# A nanobody against a Saccharopolyspora DUF2188 protein

## The starting design

The starting design was a 126-residue nanobody that met its target, a DUF2188 domain-containing protein from Saccharopolyspora, through CDR1 and CDR3. All structures and binding effects here were computed by a structure prediction model, and none was measured.

Target sequence: MSVLHVVPAERIGDGWKVVGADAAERRVPCQADAVEDACLELRYEGGEVVIHDLRGRVRDKRTVRPG

Starting nanobody: QVQLQESGGGLVQAGGSLRLSCAASGGTFSRFAMAWFRQAPGKAREFAAGISSSGSSTDYEDSVKGRFTISRDNAKNTMYLQMNSLKPEDTAVYYCAANLFDGFSALRDESAYYYWGKGTQVTVSS

The predicted pose of the binder on its target:
Amino acid sequence: MSVLHVVPAERIGDGWKVVGADAAERRVPCQADAVEDACLELRYEGGEVVIHDLRGRVRDKRTVRPG
Amino acid sequence: QVQLQESGGGLVQAGGSLRLSCAASGGTFSRFAMAWFRQAPGKAREFAAGISSSGSSTDYEDSVKGRFTISRDNAKNTMYLQMNSLKPEDTAVYYCAANLFDGFSALRDESAYYYWGKGTQVTVSS
Repeated sequence: MSVLHVVPAERIGDGWKVVGADAAERRVPCQADAVEDACLELRYEGGEVVIHDLRGRVRDKRTVRPG
Repeated sequence: QVQLQESGGGLVQAGGSLRLSCAASGGTFSRFAMAWFRQAPGKAREFAAGISSSGSSTDYEDSVKGRFTISRDNAKNTMYLQMNSLKPEDTAVYYCAANLFDGFSALRDESAYYYWGKGTQVTVSS
């Protein structure tokens, strides 16, 4: 199962990141757009999007069904 | 995909030592903050020790400070917990946990950890 994490960027004001368990990552300006971007990435294979708050806590998870 | 496997648990006399290992696979280990949590019979799971992704920051629960040492070897994808001067109250299942967010306040917070091992039993006899 593929898992993507939506986490805050390292610096305040630098937005959010969509990250897999691998080293690859990308930046997105706001959390809502990062979540949407992560869900779209998983639209064919499916998986889970794990959404973290500003302190790093897991606050929500979204299951994406395979398309 | 990320898998965490604990090892090194067992039965030991009070005053003895054990070294726990947590081997990780299925991801880039050097990106994870890692921690050990423990759950004694009939009690809630509690933070024992945590370590940042680089290993530069560590945190310990007060009851283990000075006796336990957390460490990591990013080349071997393994985190360790050296447990010295063990007491019967250290008896618990010890869980390895990992997370992609590395903030200091998140090391103690169980809800920050998405990836979990199945646990290893440590039993300290008097």

Numbering runs sequentially along each chain, without an antibody scheme. In CDR1, T28 made a backbone hydrogen bond with target A21, and R31 formed a salt bridge with target E25. In CDR3, L100, Y114 and Y115 gathered around target H5, while F101 lay against target P8, R55 and G56. Binder D109 paired with target R57, and binder S111 bonded backbone to backbone with target V58.

Each step mutated the best nanobody so far, called the incumbent.

## CDR3 and the surface around target H5 and P8

Step 1 combined G27F in CDR1 with F101H in CDR3. G27 had grazed target A21 and D22, and F101 had rested on target P8, R55 and G56. The model said the pair greatly weakened the interface. It could not place the variant reliably. Histidine is more polar than phenylalanine and may have covered the proline less well, though the added bulk at 27 could also have mattered.

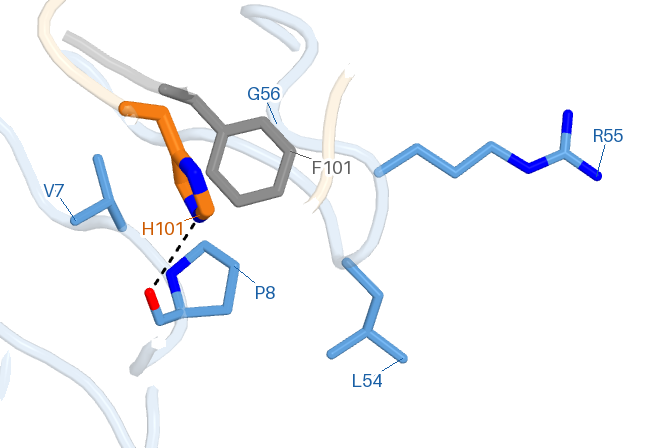
F101H near target P8, R55 and G56, with the old side chain gray, the new one orange and target residues blue. In every panel, a dashed line is a polar contact in that particular model; some don't hold up in repeat predictions, and the text doesn't count them.

Step 2 paired F101E with Y115M, replacing both the ring on target P8 and a tyrosine that touched and hydrogen-bonded to target H5. Relative to the incumbent, the pair seemed to disfavor the modelled complex strongly. No dependable pose emerged. Despite target R55 nearby, glutamate was probably a poor cover for proline, and methionine could not replace the hydroxyl.

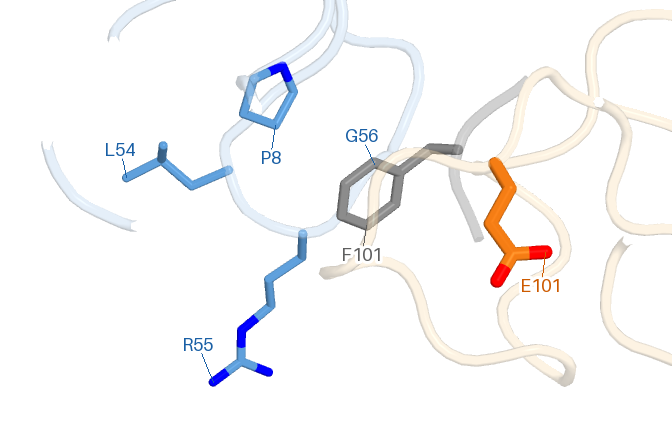
F101E, laid onto the earlier pose, beside target P8, R55 and G56.

Step 3 made L100R and F101A, at neighbors that had covered target H5 and the P8 patch respectively. For this variant, predicted binding probably deteriorated. Its placement was uncertain. Alanine would have left the patch exposed, while arginine brought a long, charged chain into a close-fitting spot.

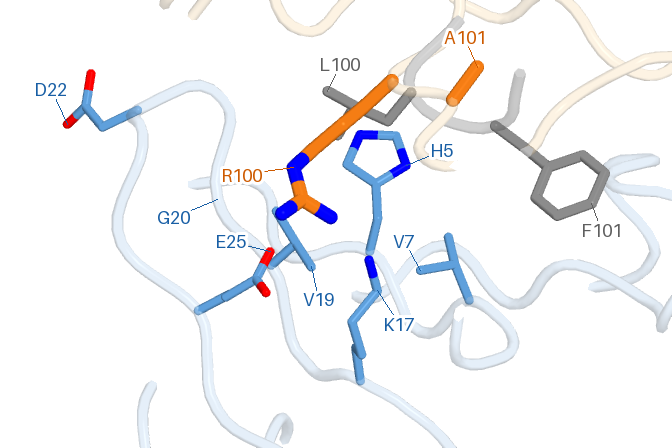
L100R and F101A, laid onto the earlier pose, near target H5, V7 and V19.

Step 4 made A112G and Y114W. A112 had lightly touched target H52 and G56 through V58. Y114 had lain across target V3, H5, E48, V50 and K61, hydrogen-bonding to E48. The pair was expected to weaken binding sharply. The model settled on no clear arrangement. Tryptophan is larger and lacks the hydroxyl, and glycine may have loosened the loop.

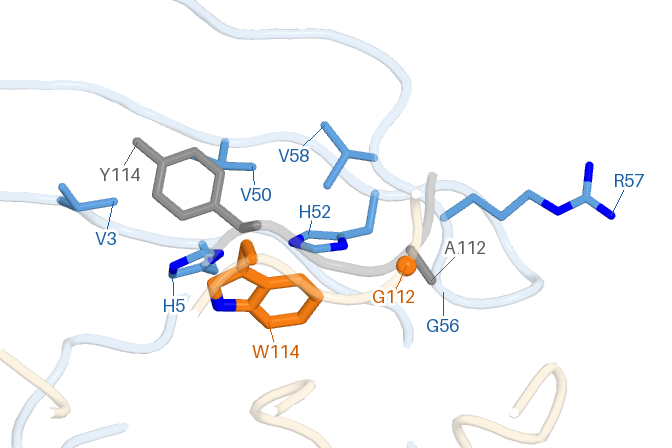
Y114W and A112G near target V3, H5, V50 and V58.

Step 5 combined L100A, at the leucine against target H5, with G103R, at a glycine with no steady target contact. These CDR3 mutations strongly favored binding in the prediction, and the variant became the incumbent. A100 still touched target H5, and R103 lay along target E10 and hydrogen-bonded to its backbone. Binder F32 gained contact with target H5, V19 and G20. The smaller alanine may have let F32 settle in while arginine extended the interface, but their contributions were not separated.

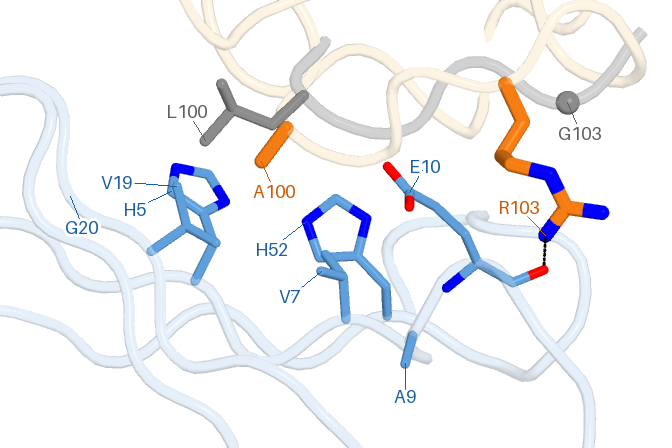
L100A and G103R near target H5, A9, E10 and V19.

## CDR1 and the contacts at target R57 and V58

Step 6 made R31E and F32L in CDR1. R31 had bonded to the backbone of target A23 and paired with target E25, while F32 had covered target H5 and V19 through A21. The model said the interface became much weaker. It found no convincing pose. Glutamate likely faced repulsion from target E25, and leucine offered less surface than the ring.

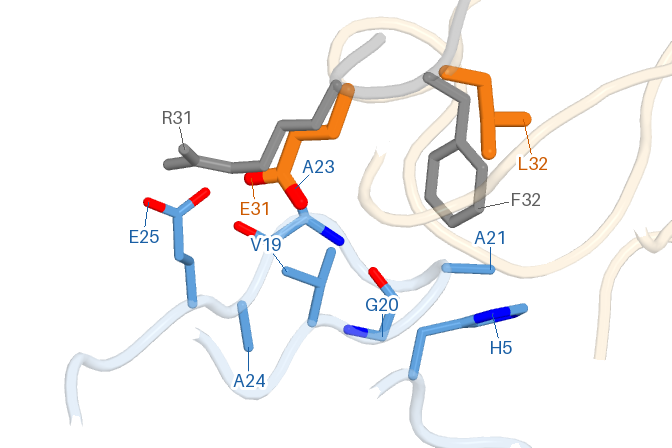
R31E and F32L, laid onto the earlier pose, near target H5, V19, A23 and E25.

Step 7 paired S111R with Y115F. S111 had sat against target R57 while bonding to the V58 backbone, and Y115 had hydrogen-bonded to target H5. Compared with the incumbent, the modelled complex seemed far less favorable. The binder's position was unresolved. A new arginine beside target R57 plausibly brought crowding and repulsion, and phenylalanine lacked the hydroxyl.

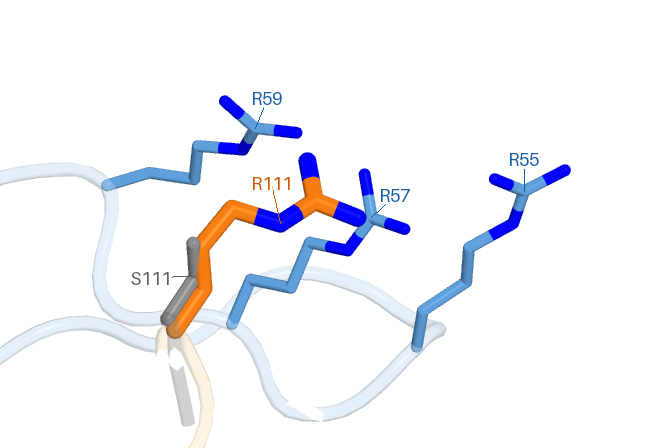
S111R, laid onto the earlier pose, near target R55, R57 and R59.

Step 8 repeated S111R beside target R57, this time with Y115H at the tyrosine on target H5. Predicted binding probably deteriorated a great deal. Again no pose was trustworthy. A ring able to hydrogen-bond did not rescue the variant, which cast suspicion on the shared arginine, although both steps had also removed the tyrosine.

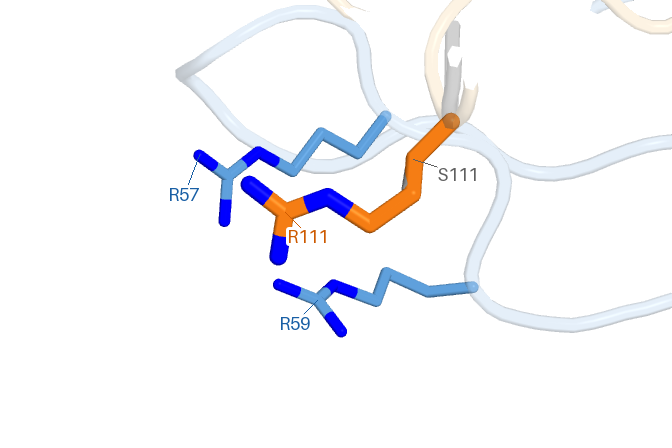
S111R, laid onto the earlier pose, beside target R57 and R59.

Step 9 made F29M and R31K. F29 had no lasting target contact, whereas R31 had engaged target A23 and E25. The pair was expected to improve binding and was carried forward. M29 brushed target A21, and K31 kept contact with target A23 but lost the hydrogen bond and salt bridge. Binder R103 gained a bond to the target P8 backbone. The salt bridge thus appeared dispensable, though the contacts did not clearly explain the gain.

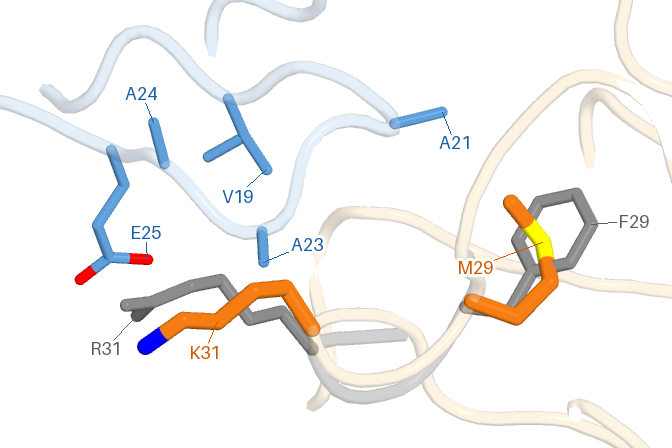
R31K and F29M near target A21, A23 and E25.

## The rim at target A21, E10 and G56

Step 10 combined K31N, at the lysine on target A23, with A112Q, at the alanine skimming target H52 and G56 through V58. Together the mutations strongly disfavored predicted binding. The complex could not be modelled with confidence. Asparagine gave up length and charge, and glutamine may have put an unpartnered amide against the target.

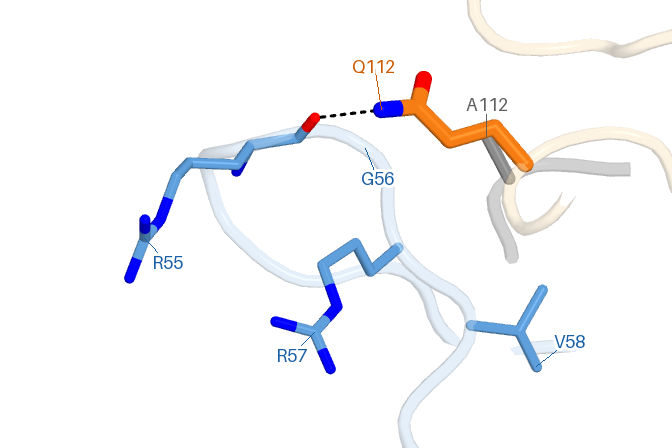
A112Q near target G56, R57 and V58.

Step 11 made A100S and A112P, replacing the alanine against target H5 and the one near target G56 and R57. The model said this weakened the interface severely. No reliable placement resulted. Serine added polarity at a close contact, and proline may have distorted the backbone next to the bond between binder S111 and target V58.

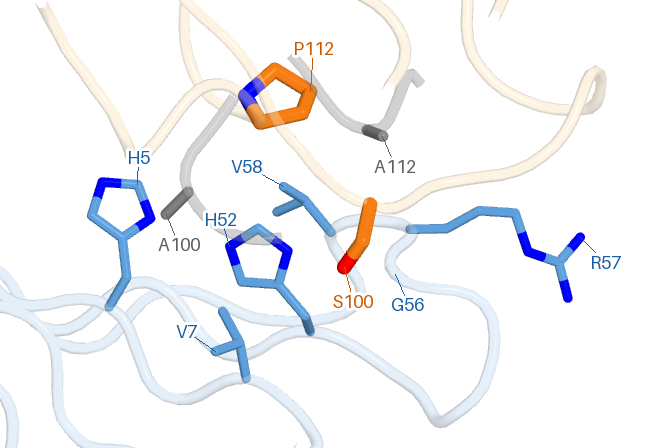
A112P and A100S near target H5, H52, G56 and V58.

Step 12 paired G27S with D109N. G27 had just reached target A21, and D109 had rested against target R57. Relative to the incumbent, the pair seemed to disfavor the predicted complex heavily. S27 hydrogen-bonded to target D22, but binder T28 lost its backbone bond to target A21 and its contact with A23. N109 only grazed target R55 and R57, and binder R103 lost its bond to target P8. The new hydrogen bond apparently could not offset a shifted CDR1 and the loss of charge facing the arginines.

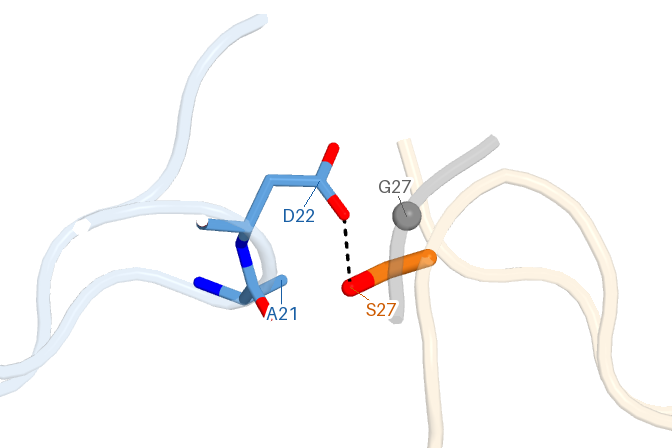
G27S beside target A21 and D22.

Step 13 made K31I and R103I. K31 had touched target A23. R103 had bonded to the backbone of target P8 and A9 and lain along E10, although close to the like-charged K17. For this variant, predicted binding probably fell steeply. The pose was left in doubt. Isoleucine's side chain cannot donate hydrogen bonds, and both mutations removed positive charge near target glutamates.

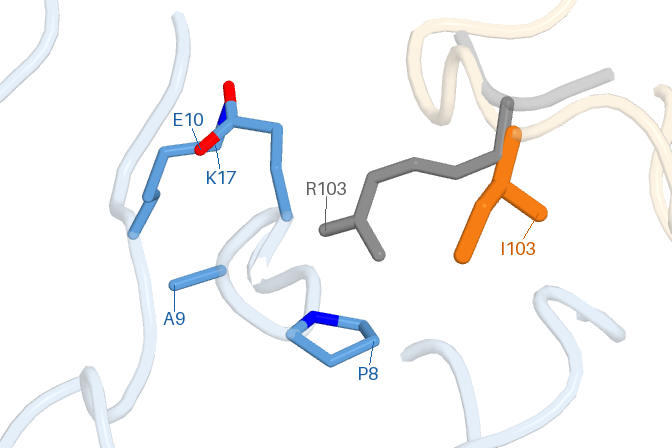
R103I near target P8, A9, E10 and K17.

## The end of CDR3 and its neighbors

Step 14 made Y114R and Y115R. Both tyrosines had touched target H5, with Y115 hydrogen-bonding to it, and Y114 had also covered target V3 and V50 and bonded to E48. The pair was expected to weaken binding greatly. No credible pose was found. Flexible, charged chains probably fitted this valine-rich surface poorly.

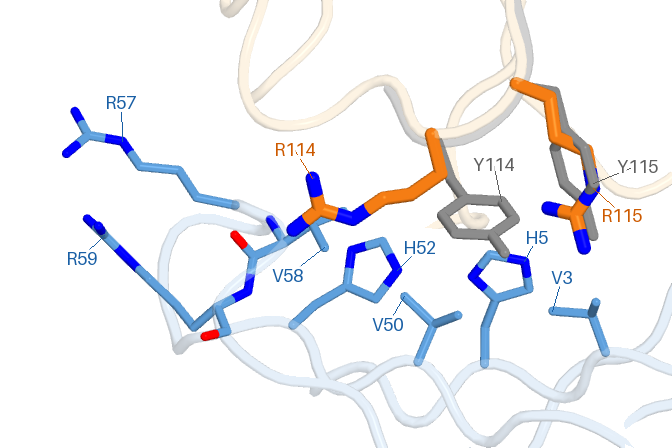
Y114R and Y115R, laid onto the earlier pose, near target V3, H5, V50 and V58.

Step 15 combined N99S with A112I. N99 had faintly contacted target H52 and G56, as had A112, which also skimmed target R57 and V58. These CDR3 mutations favored binding in the model and entered the incumbent. I112 pressed against target G56 and R57, while S99 only brushed H52. Binder A100 gained target V19, Y114 traded target V3 for V58, and R103 lost its bond to target P8. Isoleucine plausibly filled spare space, perhaps helped by the smaller serine.

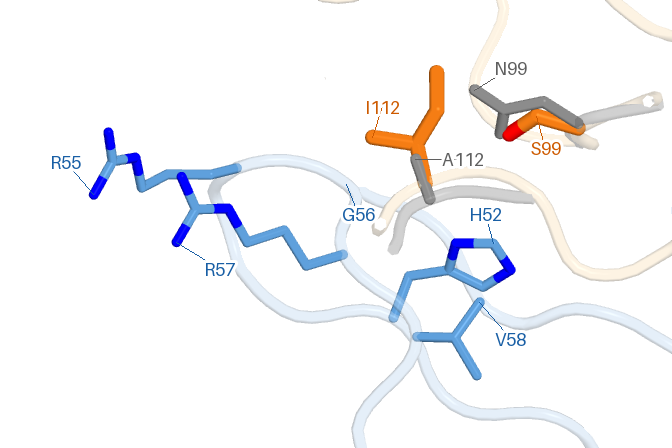
A112I and N99S near target H52, G56, R57 and V58.

Step 16 made G27E, at the glycine grazing target A21, and I112L, at the isoleucine on target G56 and R57. The model said the interface weakened markedly. L112 kept the same partners and E27 rested on target A21, but binder T28 lost its hold on target A21 and A23, and binder F32 left target V19. As in step 12, replacing the glycine may have displaced CDR1, though a cost from leucine could not be excluded.

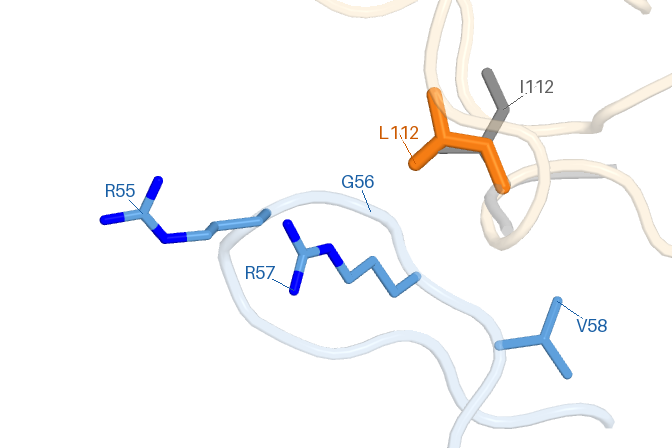
I112L near target G56, R57 and V58.

Step 17 paired F101M with Y115F. F101 had covered target V7, P8, R55 and G56, and Y115 had hydrogen-bonded to target H5. Against the incumbent, the pair seemed to disfavor the modelled complex. M101 kept those partners except target R55, and F115 touched target H5 without the bond. Nonpolar replacements preserved the pose, but the lost ring contact and hydroxyl were the likely costs.

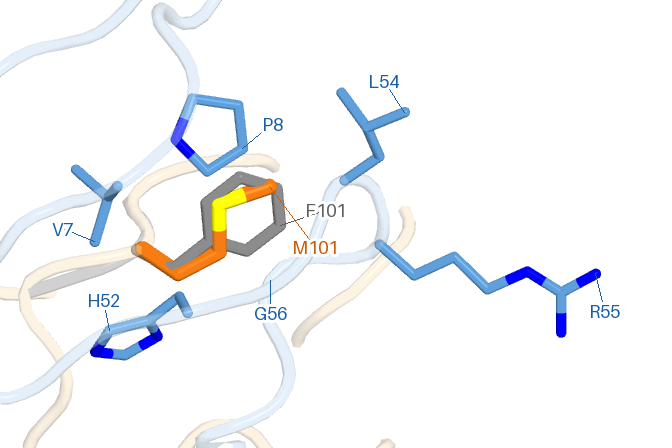
F101M near target V7, P8, R55 and G56.

Step 18 combined G27F, at the edge of target A21, with Y115M, at the tyrosine bonded to target H5. Predicted binding probably deteriorated. F27 lay against target A21, and M115 met target H5 with no hydrogen bond. Binder F32 lost target G20 and A21, and binder I112 lost target R57. New contacts from binder K31 to target E25 and binder Y114 to target K61 apparently did not compensate.

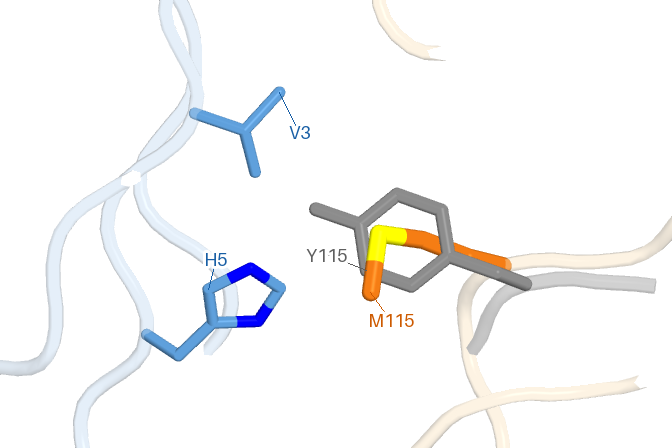
Y115M beside target V3 and H5.

Step 19 made G27L and Y114Q. G27 had skimmed target A21, while Y114 had covered target H5, V50 and V58 and bonded to E48. The pair was expected to weaken binding substantially. The model gave no firm pose. Glutamine can hydrogen-bond but lacks a flat face for the valines, and leucine may have disturbed CDR1.

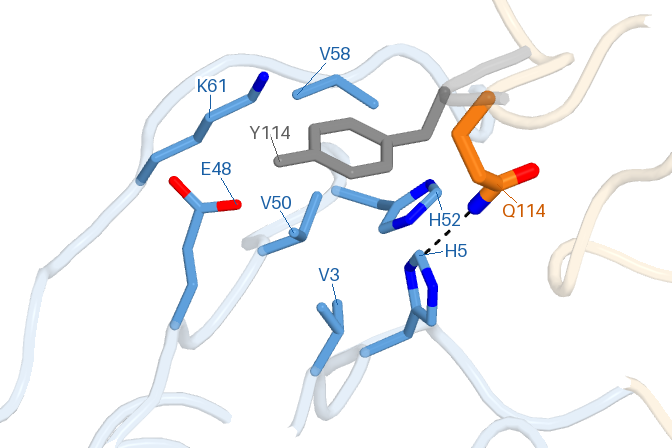
Y114Q near target H5, E48, V50 and V58.

## What the target wants from a binder

The best design came from step 15 and carried F29M, R31K, N99S, L100A, G103R and A112I. It had a confidently modelled interface and was predicted to bind far better than the start.

Final nanobody: QVQLQESGGGLVQAGGSLRLSCAASGGTMSKFAMAWFRQAPGKAREFAAGISSSGSSTDYEDSVKGRFTISRDNAKNTMYLQMNSLKPEDTAVYYCAASAFDRFSALRDESIYYYWGKGTQVTVSS

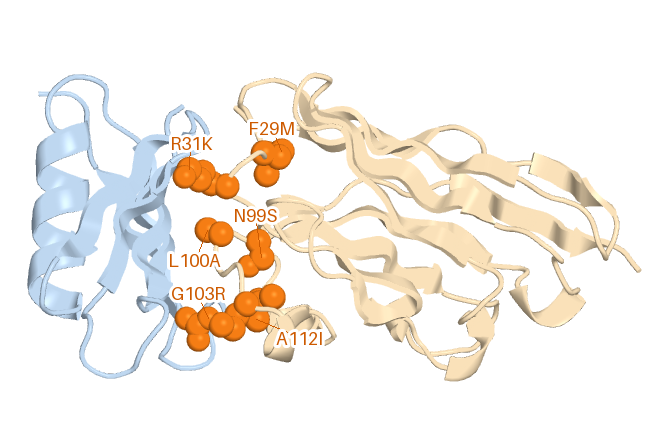
The final complex, with the target pale blue, the binder pale orange and side chains that differ from the start as orange spheres.

Because mutations always came in pairs, single-position preferences remained inferences. The predictions favored a ring of binder residues around target H5: phenylalanine at 32, a small alanine at 100, and tyrosines at 114 and 115, hydrogen-bonding to target E48 and H5 respectively. Next to these, they favored phenylalanine at 101 over target V7 and P8, and isoleucine at 112 against target G56 and R57, alongside serine at 99.

At the edges, they favored arginine at 103 reaching the target's A9 and E10 loop, aspartate at 109 facing target R57, and lysine at 31 on target A23, with methionine at 29. Backbone bonds from binder T28 to target A21 and binder S111 to target V58 held the two sides, and glycine at 27 seemed to preserve the former.

The predictions argued against any tested side chain at binder position 27, replacing the interface aromatics, arginine at 111 near target R57, and glutamate at 31 near target E25. They also disfavored variants with polar residues at 100, or glycine, proline or glutamine at 112. A new contact at the rim counted for little when established contacts were lost with it.